User: The target is a DUF4304 domain-containing protein from Pseudomonadota.

Target sequence: MSREGDLMRKALRRHLLPALAHLGFVGKSSKFQRLLPDWQDLLAIQYFRYGGSFILEFGRRERGPLSTSWGPVVPEEKLDVVYISPGERGRLQETEAEARDLFAGFSFEGFGEDFSKYEALAMRVATLLPQVDAWLSQRVKGPNIHAL

Starting minibinder: QEDEDEEDEEERKKELIKLLKLFLKAKKKGKIPESDAAWFVGFVETLFILFSPEEAEEILKNLLAEVSAD

Folding the sequences together gives this model.
């Protein structure tokens, strides 16, 4: 893990994770769930290995264990967004106009040692979380939401 | 805290590789209905997010070889 990646994770822990918790998401650092009466929301923070950027990926499914044609039954508490079919997922990322790479990730490439730049990005991403909530609950596609 | 971040992220990577392996085995056995075919694309896309291109290609190559020997 690079120095910039460490600083970005630190800033996200400081500013994004509390905002996720406020929305009811529970998790350690990279994968989260929110349990509602009829729904389970799954969310992951995914860093691109060599890109110096990250996205959020999320989806909503019905409560209960997952049964698939290709794997064992997975208890609800062990599920991750990778267990949601790709067509049922959304992503939070840069708008098409703001994208700087193929995947439109939130880029921290070149921020160097100035921690305030990582904090500014983390706080900006936290302000975008209402778009995640709207997509999960109503399938409303805000400007930072990408879905099939 | 950095150790917890790495542990959490490594757990996701290991789980993804396990899922991809299970899917490939099921596909070889003809157990994948058309409605589930898109899962492969999703697993591979996530593989190329979480790993470098060189690592992702090597993992996929090794999984395909392993499943073929099965």
């Amino acid at each position: 893990m690079s120095r910039e990646g460490d600083l970005m994770r630190k800033a996200l822990r400081r500013h994004l994770l509390p905002a996720l918790a406020h929305l009811g998401f529970v998790g350690k650092s990279s994968k989260f769930q929110r349990l509602l009466p009829d729904w389970q929301d799954l969310l992951a923070i995914q860093y691109f290995r060599y890109g110096g950027s990250f996205i959020l990926e999320f989806g909503r499914r019905e409560r209960g264990p997952l049964s698939t044609s290709w794997g064992p039954v997975v208890p609800e508490e062990k599920l991750d967004v990778v267990y949601i079919s790709p067509g049922e997922r959304g992503r939070l990322q840069e708008t098409e106009a703001e994208a700087r790479d193929l995947f439109a990730g939130f880029s921290f490439e070149g921020f160097g040692e100035d921690f305030s730049k990582y904090e500014a990005l983390a706080m900006r991403v936290a302000t975008l979380l209402p778009q995640v909530d709207a997509w999960l609950s109503q399938r409303v596609k805000g400007p930072n939401i990408h879905a099939l | 805290q950095e150790d917890e971040d790495e542990e959490d992220e490594e757990e996701r990577k290991k789980e993804l590789i396990k899922l991809l392996k299970l899917f490939l085995k099921a596909k070889k056995k003809g157990k994948i209905p058309e409605s589930d075919a898109a899962w492969f694309v999703g697993f591979v896309e996530t593989l190329f997010i979480l790993f470098s291109p060189e690592e992702a290609e090597e993992i996929l190559k090794n999984l395909l070889a392993e499943v073929s020997a099965d």

Advisor: All structures and binding effects here are computed from models of the complex, not measured.

User: Round 1 makes the binder mutations Asp8→Thr and Glu55→Gln. What happens?

Advisor: Predicted binding is weaker. In helix 1, Asp8 hydrogen-bonds to the target's Ser29 and Ser30, while Thr only rests against target Lys31. In helix 3, neutral Gln55 gives up the salt bridge to target Arg49. Either loss could be responsible.

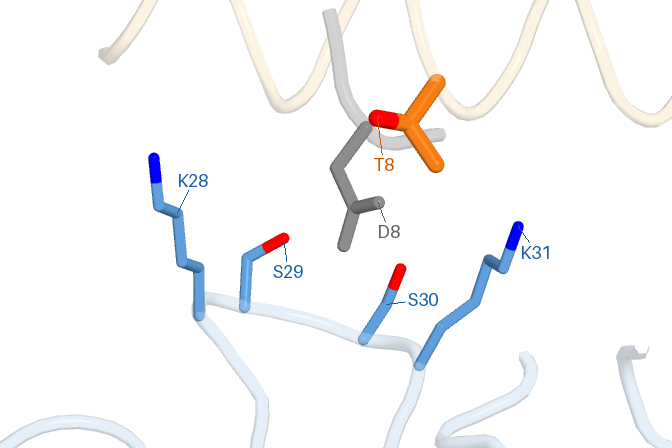
Asp8→Thr near target Ser29, Ser30 and Lys31, with the old side chain gray, the new one orange and target residues blue. The close-ups each come from a single predicted structure, whose polar contacts are dashed; the description keeps to bonds found in a majority of the models.

User: What about Ser52→Thr, in the loop before helix 3?

Advisor: It is predicted to be tolerated, with no real gain. Ser52 lies against the target's Tyr50, whereas Thr merely grazes target Arg49, so that packing seems to matter little. The starting design remains the template.

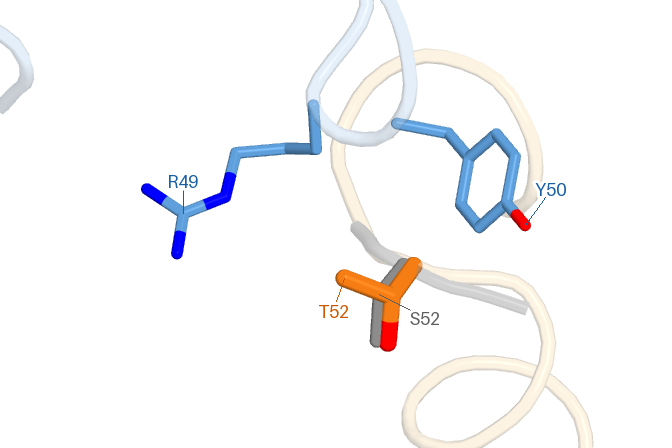
Ser52→Thr beside target Arg49 and Tyr50.

User: And Glu9→Gln, in helix 1?

Advisor: This is predicted to weaken binding. Glu9 forms a salt bridge with the target's Arg9, which uncharged Gln cannot do. Neighbouring binder residues Asp8 and Arg12 also lose hydrogen bonds, suggesting that the charge pair helps seat the helix.

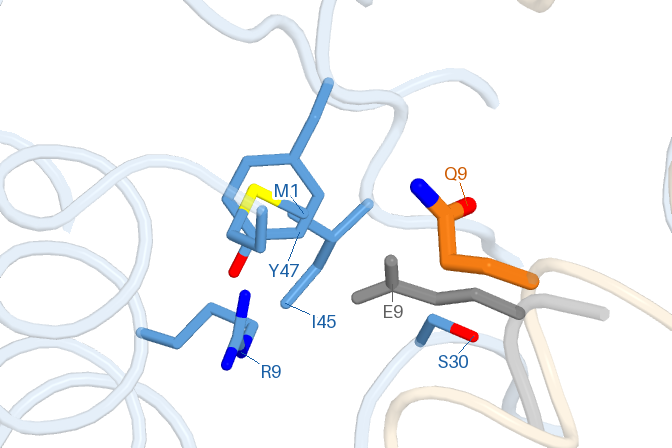
Glu9→Gln with target Arg9, Ser30, Ile45 and Tyr47.

User: Round 4 combines Leu22→Gln in helix 1 with Phe43→Trp in helix 2.

Advisor: The pair is predicted to strengthen binding greatly and becomes the template. Gln22 settles against the target's Trp70, which Leu hardly reached. Trp43 keeps Phe's contact with that ring, and its indole NH can donate what Phe cannot: a hydrogen bond to the backbone of target Val82. Either mutation, or both, may supply the gain.

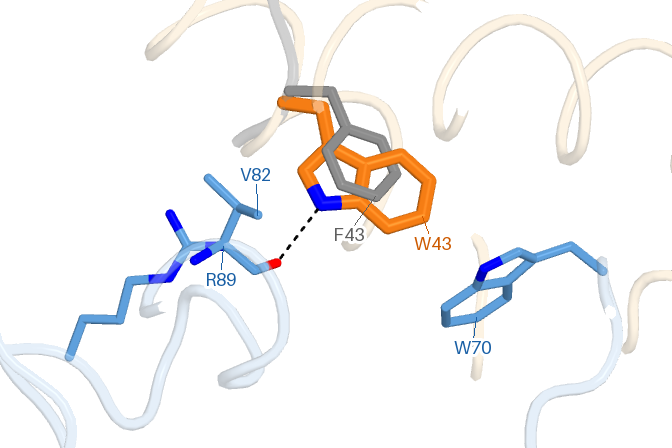
Phe43→Trp with target Trp70, Val82 and Arg89.

User: How do Glu15→Arg and Glu54→His fare?

Advisor: They are predicted to bind far worse. In helix 1, Glu15 hydrogen-bonds to the target's Tyr83. Arg trades that for a salt bridge with target Asp80, but brings positive charge near target Lys31. Position 54, in helix 3, goes from brushing target Tyr50 to no stable contact, so the charge reversal at 15 is the likelier cause.

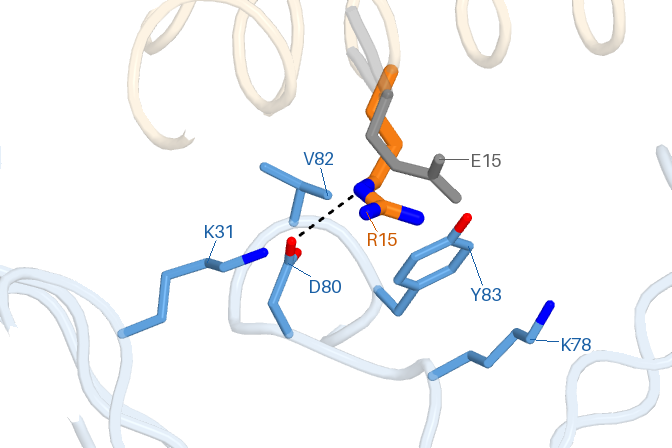
Glu15→Arg among target Lys31, Asp80, Val82 and Tyr83.

User: Round 6 tries Asp8→Leu with Glu45→Gln.

Advisor: Predicted binding is much weaker. Leu8 has no polar group to maintain the hydrogen bonds to target Ser29 and Ser30, and in helix 2, Gln45 loses the salt bridge to target Arg91. Their separate costs are unknown.

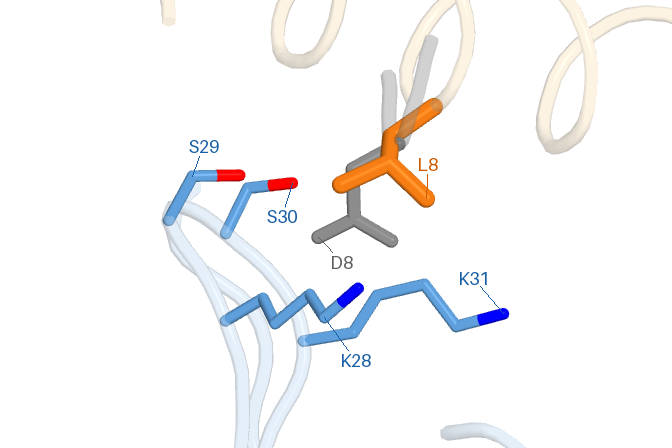
Asp8→Leu beside target Lys28, Ser29, Ser30 and Lys31.

User: What do Gln22→Ala and Trp43→His do?

Advisor: Together they are predicted to be very damaging. Ala22 still touches the target's Trp70, though with a smaller side chain. His43 preserves the hydrogen bond to target Val82 but leaves Trp70, lying against target Val82 and Pro86 instead. Thinner coverage of Trp70 may be the problem.

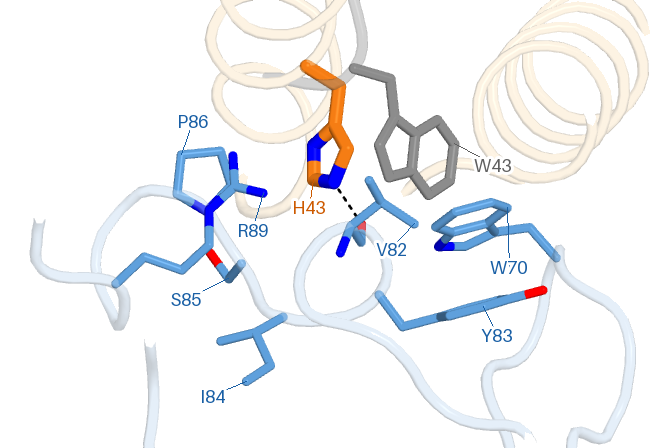
Trp43→His with target Trp70, Val82 and Pro86.

User: Round 8 is Phe51→Ser, in the loop after helix 2.

Advisor: The design is predicted to bind much worse. Both residues only skim the target's Arg49, so direct contacts don't explain it. Phe may support the binder's own fold, which would fit the packing lost at distant binder residues Arg12 and Leu19.

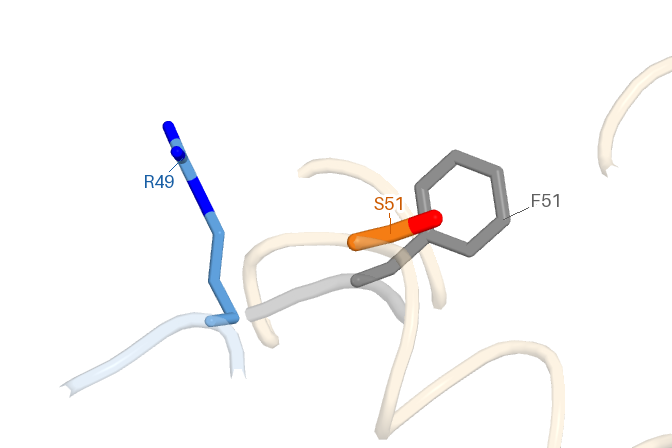
Phe51→Ser near target Arg49.

User: And Gln1→Asn at the N-terminus, with Phe23→Leu in helix 1?

Advisor: These are predicted to weaken binding sharply. Position 1 still meets the target's Arg13, and position 23 its Trp70, so the cause is unclear. Binder Gln22 does lose its contact with Trp70, hinting that the aromatic ring at 23 helps organize this patch.

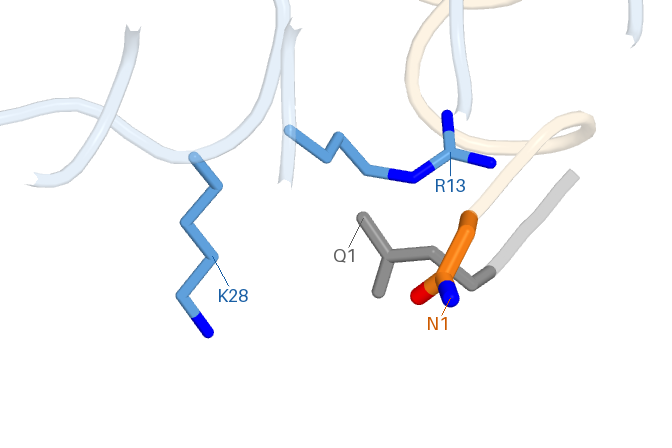
Gln1→Asn with target Arg13 and Lys28.

User: What comes of Asp36→Ser, in helix 2?

Advisor: Predicted binding drops steeply. Asp36 hydrogen-bonds to the target's Ser69 and leans on its Trp70. Ser, apparently too short, loses the bond and scarcely reaches the ring. Binder residues Leu19 and Ile32 also lose contacts with this target loop.

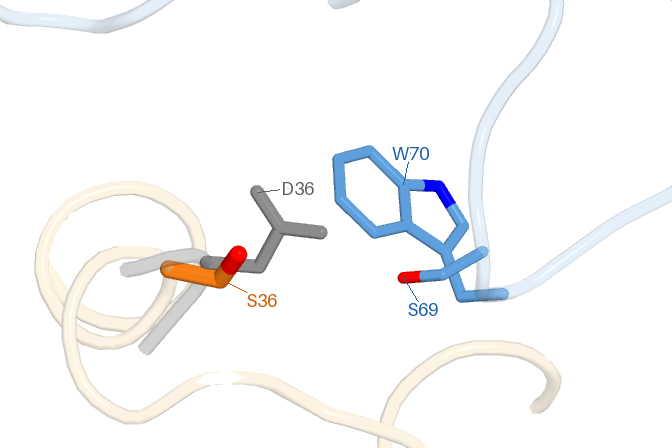
Asp36→Ser beside target Ser69 and Trp70.

User: Round 11 pairs Asp8→Leu with Lys31→Thr, in the binder's first loop.

Advisor: The combination is predicted to be highly damaging. Leu8 rests on the target's Lys28, without Asp's hydrogen bonds to target Ser29 and Ser30. Binder position 31 stays in faint contact with target Ser69. Suspicion falls on losing Asp8, although it has never been changed alone.

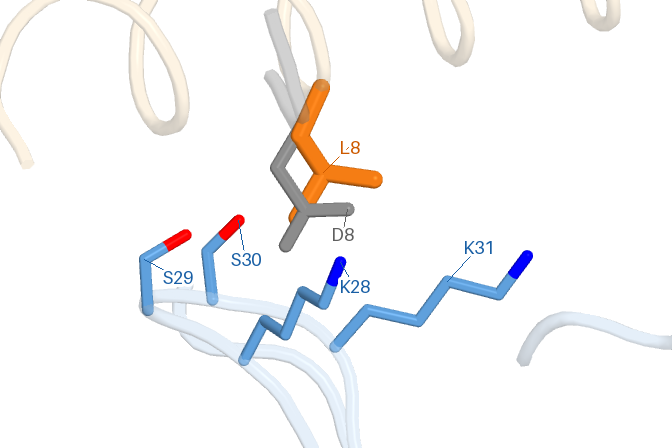
Asp8→Leu with target Lys28, Ser29, Ser30 and Lys31.

User: How about Ala38→Leu, in helix 2?

Advisor: Predicted binding is essentially unchanged. Ala and Leu both just brush the target's Pro86, so the added hydrophobic bulk seems to find little to bury. The round 4 design stays the template.

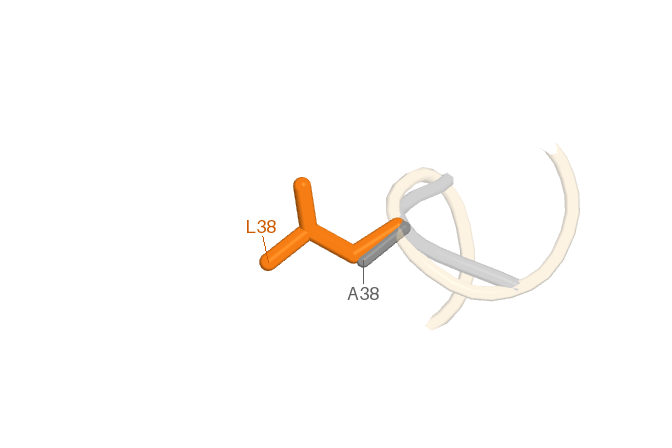
Ala38→Leu, with no target residue close enough to be drawn.

User: Round 13 brings Glu9→Gln together with Trp39→Phe, in helix 2.

Advisor: They are predicted to be tolerated, without improving on the template. Gln9 replaces the salt bridge to target Arg9 with a hydrogen bond. Phe39 keeps Trp's packing against target Trp70, Tyr83, Ile84 and Ser85, dropping Pro86. Since Gln9 was unfavorable earlier, opposing effects may be cancelling.

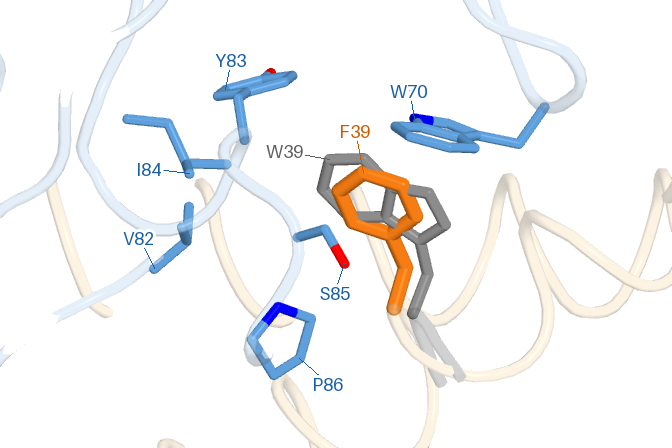
Trp39→Phe among target Trp70, Tyr83, Ile84, Ser85 and Pro86.

User: What happens with Gln22→Leu and Ala38→Ile?

Advisor: The result is predicted to bind far worse. Back to Leu, position 22 falls mostly out of contact with the target's Trp70, while Ile38 gains packing on target Pro86. Leu at 38 was harmless, which points to losing Gln22, but β-branched Ile suits helices less well and could contribute.

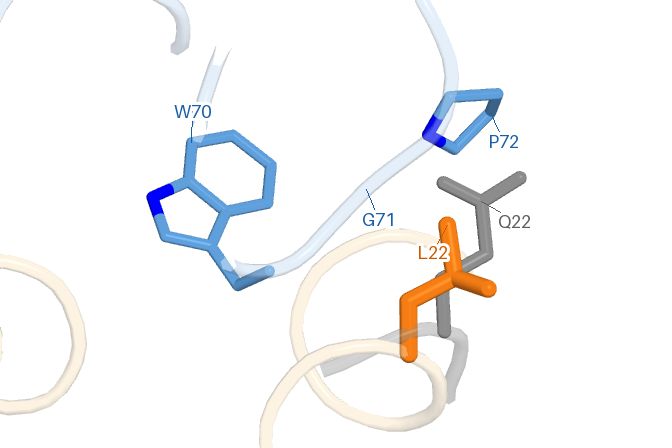
Gln22→Leu near target Trp70, Gly71 and Pro72.

User: And Trp39→Phe by itself?

Advisor: It is predicted to be advantageous, and this design becomes the template. Phe again contacts target Trp70, Tyr83, Ile84 and Ser85 but not Pro86. No new contact explains the gain, though the smaller ring may fit more comfortably. The comparison with round 13 also supports keeping Glu9.

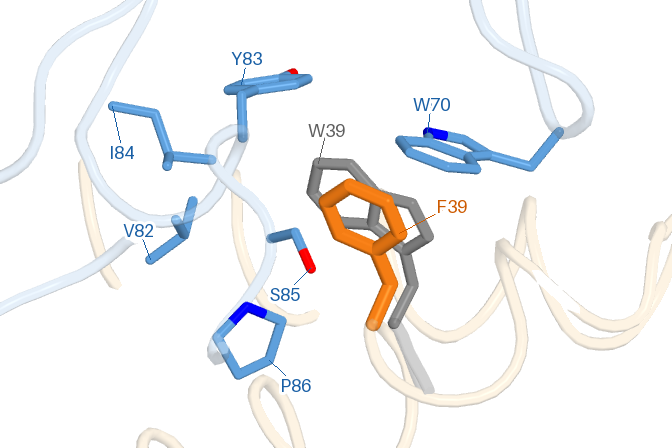
Trp39→Phe with target Trp70 and the stretch from Val82 to Pro86.

User: Round 16 is Trp43→Leu.

Advisor: Predicted binding is weaker. Leu touches the target's Val82 but cannot hydrogen-bond to its backbone, and it loses the contact with target Trp70. Of the residues tried at 43, only Trp provides both interactions.

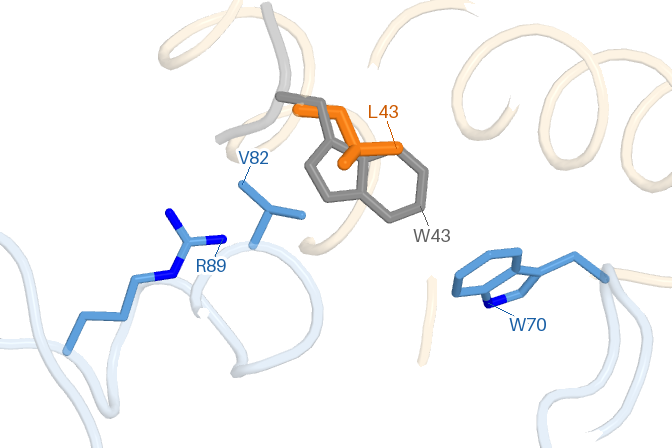
Trp43→Leu with target Trp70, Val82 and Arg89.

User: Which design is best overall?

Advisor: The round 15 design, which carries Leu22→Gln, Trp39→Phe and Phe43→Trp and is predicted to bind far better than the starting one.

Final sequence: QEDEDEEDEEERKKELIKLLKQFLKAKKKGKIPESDAAFFVGWVETLFILFSPEEAEEILKNLLAEVSAD

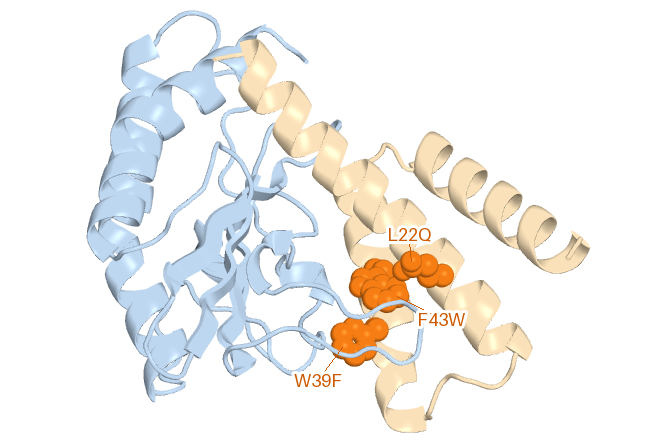
The final complex, with the target pale blue, the binder pale orange and side chains that differ from the start as orange spheres.

User: So what does this target want from a binder?

Advisor: The predictions favor a close wrap around the target's Trp70 and its stretch from Val82 to Ser85. On the binder, that means Phe rather than Trp at 39, a large ring with a hydrogen-bond donor at 43, and Asp at 36 to reach target Ser69. Gln22 and Phe23 also appear useful, though they were only changed alongside other positions.

They also favor acidic binder residues facing the target's polar surface. Glu9, opposite target Arg9, has the clearest support. Paired mutations suggest keeping Asp8 for target Ser29 and Ser30, Glu15 for target Tyr83, and perhaps Glu45 and Glu55 for target Arg91 and Arg49.

Binder positions 38 and 52 tolerate Leu and Thr respectively, with no predicted benefit. The models argue against neutralizing or reversing the interface acids, shrinking binder residues 36 or 43, and swapping binder Phe51 for a small polar residue, even though it makes little contact with the target.